# Reading a nanobody's interface with hemerythrin

The starting design is a nanobody that sits against a helical face of Anaeromyxobacter hemerythrin, touching it with all three CDR loops and part of the framework. All structures and outcomes here are computed predictions, plausible but untested by experiment.

Target: MPTWNPSLTVGVTAIDEQHQELFQRADALLEAMRAGKSTEEVKPLLEFLDAYCARHFASEERVMRERGYPGLEEHLAQHRTFVGNFQKVAEQFELKGASPTVTIALQQLVCGWLVGHIGAVDKRLGAFLAGQQVRMTV

Starting nanobody: QVKLEESGGGLVQAGGSLRLSCAASGSTSSINLVGWFRQAPGKEREFVADILIKNGSTYYADSVKGRFTIYRDNYKNTVYLQMNSLKPEDTAVYYCNAYVRGESREYWGQGTQVTVSS

The two are predicted to dock like this:
């Protein structure tokens, strides 16, 4: 299970704090499911993660638009793919609760996508923003 | 499309309270997240609080935790920001923001002035 580390820093304080919070919330959710917590105990963790992903995506998309990020459309497509996949898993959770099938699907989605997206896609955004910051400061 | 209209701003003494309202119209069933931002003169716009419409989950900036409460009335398509124990540093234009995840788009209100006098 991956953990947040400084190599995942993208260079925007608000986004980096959100990434750290995302890792914390994802870990809490997956730990509760692996420990066999009840559906009633898991549901609030899933709902918080859903809300936090919405807030995080809204924040990233705002920064990309405001700063004229040339990679905007590709980045938006990855956000939509995650949202669609997360919605499918959330629907299975409503039907089946914290079942083993839902647990595996959620673990694969969160662990695989979160690290891959942050480690590649968000780092490209961070590099672009860092270039703008240097020019503005100079 | 979504249109947001803020109200409830004004002048209040330090320690006082105000309640801001953000009324949404248009394609309101598509709104995922509604929140408040503020911008003081000479400063960058900063996040205050938001609420996920689906389940009521809230999030607050550290500077307002324990003093501000965001909540919704789904029957009226309105989100409120209750601001208690107001300080002069809370003086700003407060903007409502709505995020529509399916569109990857956000909408802003026109802003409402909050002035906290010492």
């Amino acid at each position: 299970m991956p953990t947040w580390n400084p190599s995942l820093t993208v260079g925007v304080t608000a986004i980096d704090e959100q990434h750290q919070e995302l890792f914390q919330r994802a870990d809490a959710l997956l730990e509760a499911m692996r420990a066999g917590k009840s559906t009633e105990e898991v549901k609030p963790l899933l709902e918080f993660l859903d809300a936090y992903c919405a807030r995080h995506f809204a924040s990233e998309e705002r920064v990309m638009r405001e700063r004229g990020y040339p990679g905007l459309e590709e980045h938006l497509a990855q956000h939509r793919t995650f949202v669609g996949n997360f919605q499918k898993v959330a629907e299975q959770f409503e039907l089946k609760g914290a079942s083993p099938t839902v647990t595996i699907a959620l673990q694969q989605l969160v662990c695989g996508w979160l690290v891959g997206h942050i480690g590649a896609v968000d780092k490209r955004l961070g590099a672009f923003l860092a270039g703008q910051q240097v020019r503005m400061t100079v | 499309q979504v249109k947001l209209e803020e109200s409830g701003g004004g002048l209040v003494q330090a320690g006082g309270s105000l309640r801001l309202s953000c009324a949404a119209s248009g394609s309101t069933s598509s709104i995922n997240l509604v929140g408040w931002f503020r911008q003081a003169p000479g400063k960058e716009r900063e996040f205050v609080a938001d609420i996920l419409i689906k389940n009521g989950s809230t999030y607050y900036a550290d500077s307002v935790k324990g003093r501000f409460t965001i909540y919704r009335d789904n029957y009226k398509n309105t989100v409120y920001l209750q601001m208690n124990s107001l300080k002069p540093e809370d003086t700003a234009v407060y903007y409502c923001n709505a995020y529509v995840r399916g569109e990857s788009r956000e909408y802003w209100g026109q802003g409402t002035q909050v002035t906290v006098s010492s």

Numbering is sequential along each chain, not by an antibody scheme. Each variant is built from the best design so far, called the parent.

## Glu106Gly

In CDR3, binder Glu106 lies against target Arg62 and forms a salt bridge with it. What does Glu106Gly do to binding?

It greatly impairs predicted binding, and no reliable pose emerges. Losing the charge pair probably hurts, and glycine may also loosen the loop.

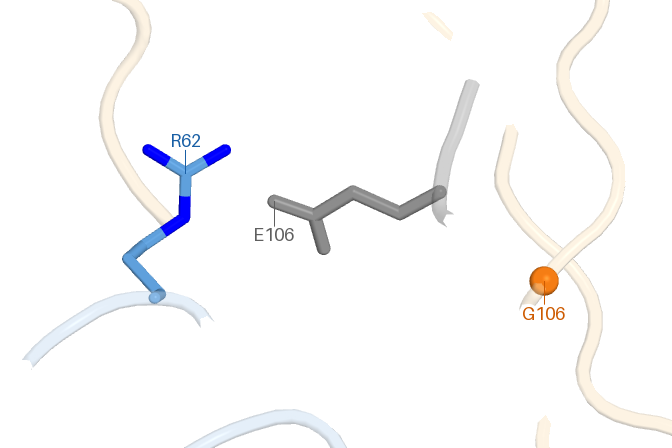
Glu106Gly beside target Arg62, with the old side chain gray, the new residue orange and the target blue. Throughout, dashed lines are the polar contacts of just the one model drawn; the text follows the consensus of the predictions, so the two can differ.

## Val100Met and Arg101Ser

Binder Val100 has no steady target contact, while its CDR3 neighbor Arg101 pairs with target Asp50 and touches Ala54 and Val83. How does the variant with Val100Met and Arg101Ser bind compared with the parent?

It is predicted to bind more tightly and becomes the parent. Met100 makes no steady contact either, and Ser101 keeps only Val83. Binder Leu33 and Tyr99 now reach target Ala54, and binder Leu52 reaches target Asp50. Removing the bulky arginine may let them settle closer, though neither replacement is tested alone.

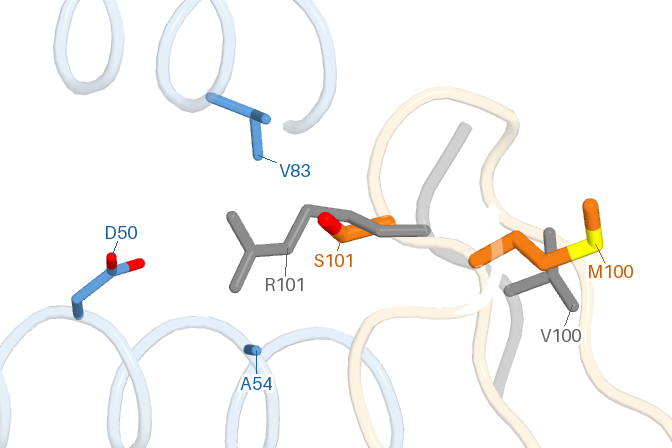
Val100Met and Arg101Ser with target Asp50, Ala54 and Val83.

## Leu52Ser

In CDR2, binder Leu52 rests on target Asp50 and Ala51. How is binding affected by Leu52Ser?

Predicted binding improves, and this variant becomes the parent. Ser52 only grazes Ala51, but binder Asn55 gains a hydrogen bond to the backbone of target Glu47, and framework Phe47 meets target Arg55. A smaller side chain probably lets the surrounding surfaces approach.

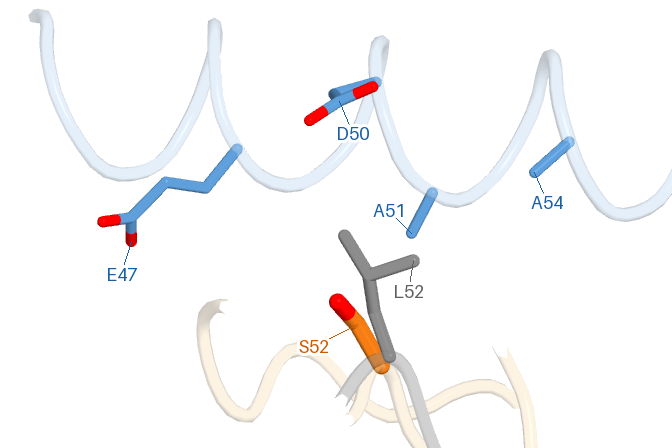
Leu52Ser with target Glu47, Asp50, Ala51 and Ala54.

## Tyr99Phe

In CDR3, binder Tyr99 lies across target Ala54, Phe57, Ala58 and Glu61, hydrogen bonding to Glu61. What does Tyr99Phe do to binding?

It severely impairs predicted binding, leaving no dependable pose. Phenylalanine lacks only the hydroxyl, which suggests that the bond to Glu61 is important.

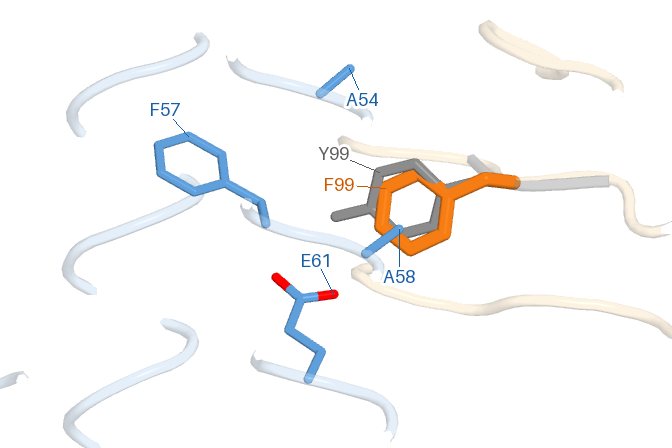
Tyr99Phe laid onto the parent's pose, with target Ala54, Phe57, Ala58 and Glu61.

## Leu33Asp and Ser101Val

Binder Leu33, in CDR1, contacts target Ala54 and Arg55, while binder Ser101 touches target Val83. How does the variant with Leu33Asp and Ser101Val compare with the parent?

It is predicted to bind far more weakly and cannot be placed with confidence. Burying a carboxylate against Ala54 may be costly, but valine's share of the loss is unknown.

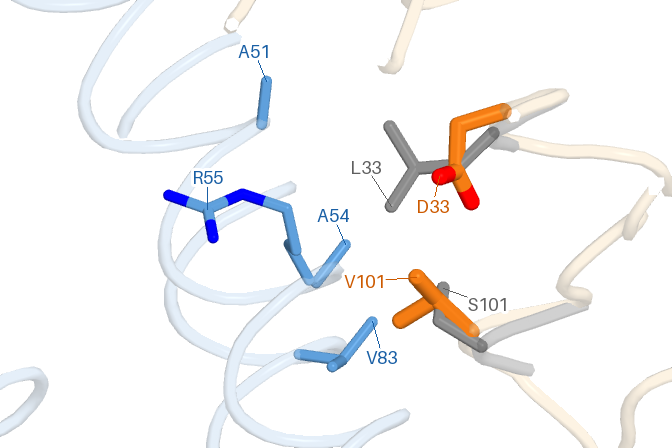
Leu33Asp and Ser101Val laid onto the parent's pose, with target Ala51, Ala54, Arg55 and Val83.

## Tyr99Asn

Binder Tyr99 offers both a broad ring and a hydrogen bond to target Glu61. How is binding affected by Tyr99Asn?

Predicted binding suffers. Asn99 touches only target Ala58, binder Ser101 leaves target Val83, and binder Ser104 loses its hydrogen bond to target Arg80. Asparagine is polar but apparently too short to stand in for tyrosine.

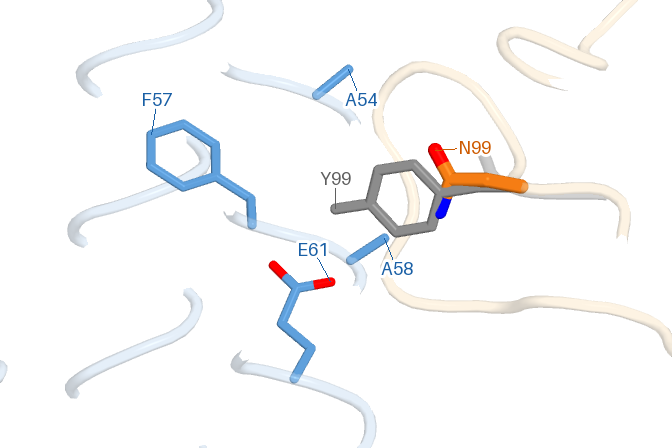
Tyr99Asn with target Ala54, Phe57, Ala58 and Glu61.

## Lys54His

In CDR2, binder Lys54 forms a salt bridge with target Asp50. What does Lys54His do to binding?

It leaves predicted binding about the same, so the parent stays. His54 has no lasting contact, and binder Glu106 loses its packing against target Arg62. The lysine's bridge seems dispensable, perhaps because water competes for these charges.

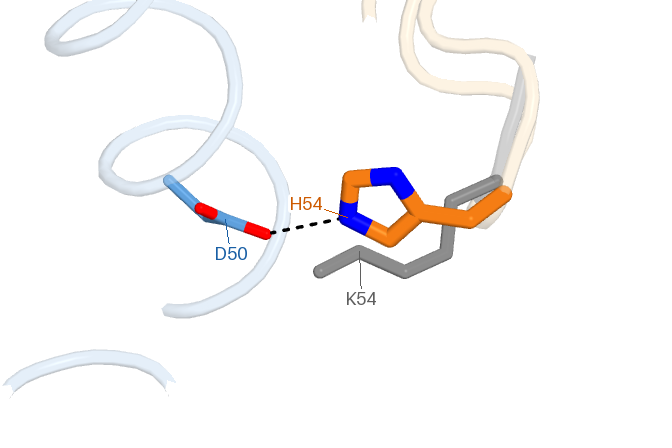
Lys54His with target Asp50.

## Glu106Val

Binder Glu106 pairs with target Arg62. How does the Glu106Val variant bind compared with the parent?

It is expected to bind more weakly. Val106 merely brushes target Ala58, binder Ser101 leaves target Val83, and binder Ser104 loses a hydrogen bond to target Glu61. With glycine and valine both unfavorable, the missing negative charge is the likely cause.

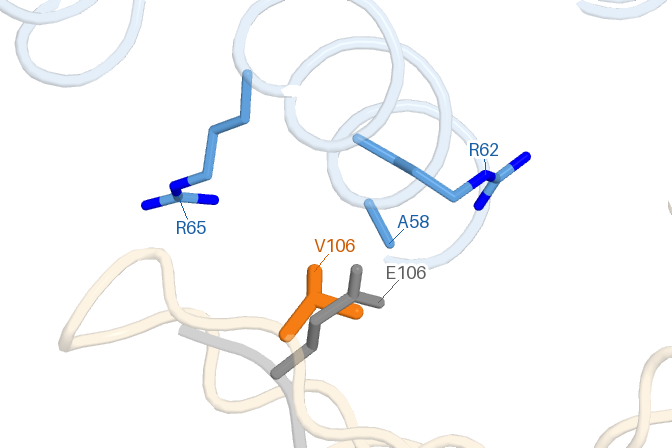
Glu106Val with target Ala58, Arg62 and Arg65.

## Ser52Thr and Ser101Arg

Binder Ser52 grazes target Ala51, and binder Ser101 touches target Val83. How is binding affected by Ser52Thr together with Ser101Arg?

Predicted binding weakens. Thr52 presses on Ala51, and Arg101 regains its bridge to target Asp50 while touching Ala54 and Val83. However, the hydrogen bonds from binder Asn55 to target Glu47 and binder Ser104 to target Arg80 disappear. Extra bulk at either position may hold the loops away.

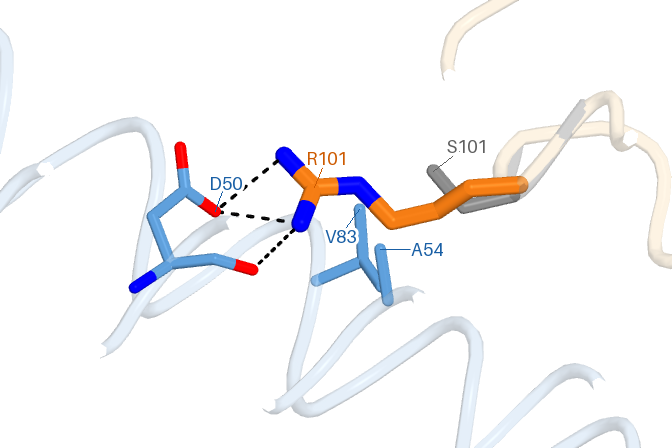
Ser101Arg with target Asp50, Ala54 and Val83.

## Ser57Pro

In CDR2, binder Ser57 skims target Glu47, Phe48 and Ala51. What does Ser57Pro do to binding?

It leaves modelled binding essentially unchanged and is not kept. Pro57 rests against all three, binder Asn55 moves its hydrogen bond from target Glu47 to Asp50, and binder Ser101 leaves target Val83. Gains and losses may cancel.

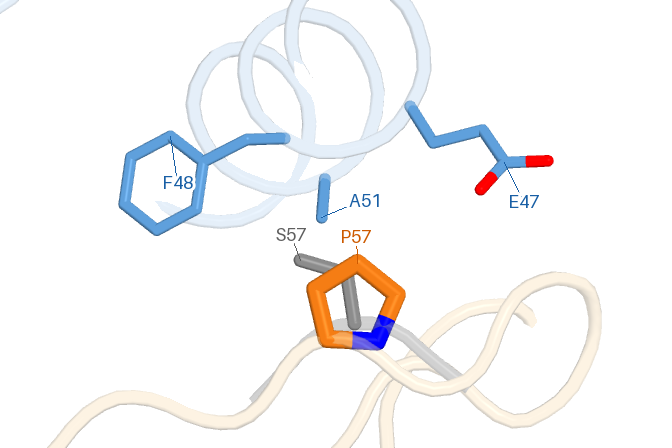
Ser57Pro with target Glu47, Phe48 and Ala51.

## Ser57Gly

Ser57Gly removes the binder side chain skimming that same patch. How does this variant bind compared with the parent?

It is predicted to bind much as the parent does, and serine stays. Gly57 makes no steady contact, so serine's light touch probably contributes little.

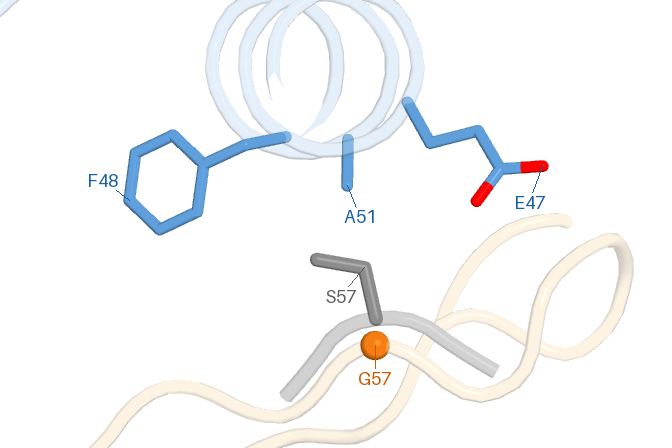
Ser57Gly with target Glu47, Phe48 and Ala51.

## Leu33Pro

Binder Leu33 leans on target Ala54 and Arg55. How is binding affected by Leu33Pro?

The predicted effect is negative. Pro33 keeps only Ala54, binder Tyr99 loses that residue, and binder Ser101 loses target Val83. Proline probably lacks leucine's reach and may distort the backbone.

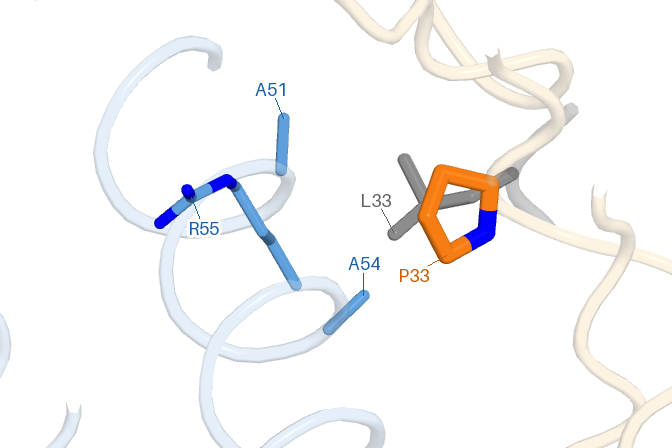
Leu33Pro with target Ala51, Ala54 and Arg55.

## Ser57Met

Binder Ser57 only just reaches target Glu47, Phe48 and Ala51. What does lengthening it through Ser57Met do to binding?

It makes little difference to predicted binding, and the parent stays. Met57 lies against target Pro44, Glu47 and Phe48, but extra contact here apparently earns little.

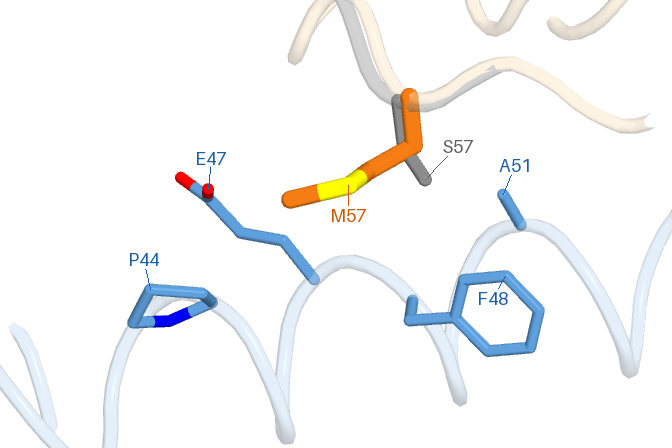
Ser57Met with target Pro44, Glu47, Phe48 and Ala51.

## Ser101Asp and Gly102Arg

In CDR3, binder Ser101 touches target Val83, and binder Gly102 brushes target Arg80. How does the variant with Ser101Asp and Gly102Arg compare with the parent?

It is expected to bind about equally well and is not kept. Asp101 retains Val83 but sits near the like charge of target Asp50, while Arg102 grazes target Arg80, Val83 and Gln87. The contacts do not reveal whether the effects are small or offsetting.

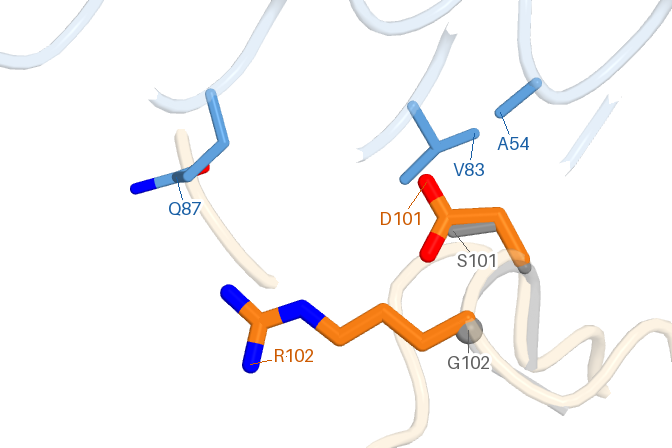
Ser101Asp and Gly102Arg with target Ala54, Val83 and Gln87.

## Ser101Thr

Binder Ser101 sits against target Val83. How is binding affected by Ser101Thr, which adds a methyl group?

Predicted binding hardly changes, so serine stays. Thr101 keeps the Val83 contact, suggesting room for another small polar residue.

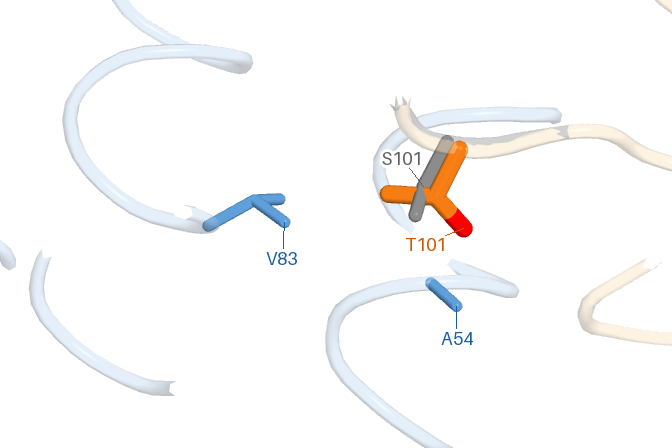
Ser101Thr with target Ala54 and Val83.

## What this target wants from a binder

The best design carries Leu52Ser, Val100Met and Arg101Ser. It has a confidently modelled interface and is predicted to bind far better than the starting nanobody.

Its sequence: QVKLEESGGGLVQAGGSLRLSCAASGSTSSINLVGWFRQAPGKEREFVADISIKNGSTYYADSVKGRFTIYRDNYKNTVYLQMNSLKPEDTAVYYCNAYMSGESREYWGQGTQVTVSS

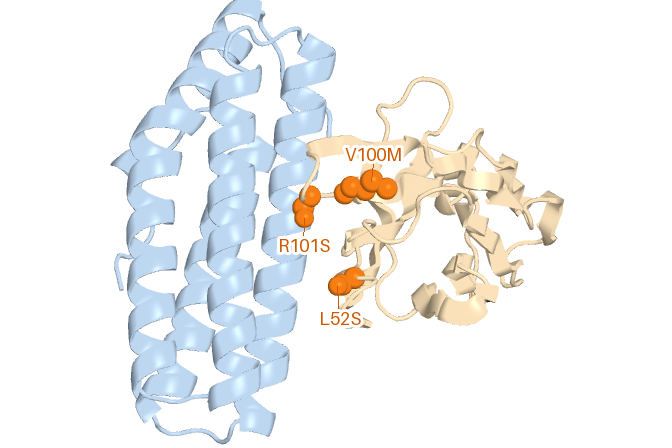
The whole final complex, target pale blue and binder pale orange, with Leu52Ser, Val100Met and Arg101Ser as orange spheres.

The predictions favor three binder anchors: tyrosine at 99, covering target Ala54, Phe57 and Ala58 and bonding to Glu61; glutamate at 106, pairing with target Arg62; and nonpolar leucine at 33, against target Ala54 and Arg55. Aromatic binder residues flank those arginines, and binder Asp50 pairs with target Arg55, though these supports are untested.

They also favor serine at binder position 52 and a small polar residue at 101, alongside Met100, whose own contribution is unknown. Binder positions 54 and 57 tolerate the replacements tried without gaining from them. The predictions argue against removing the hydroxyl at 99 or the charge at 106, placing proline at 33, and enlarging 52 and 101 together, even when that adds a salt bridge.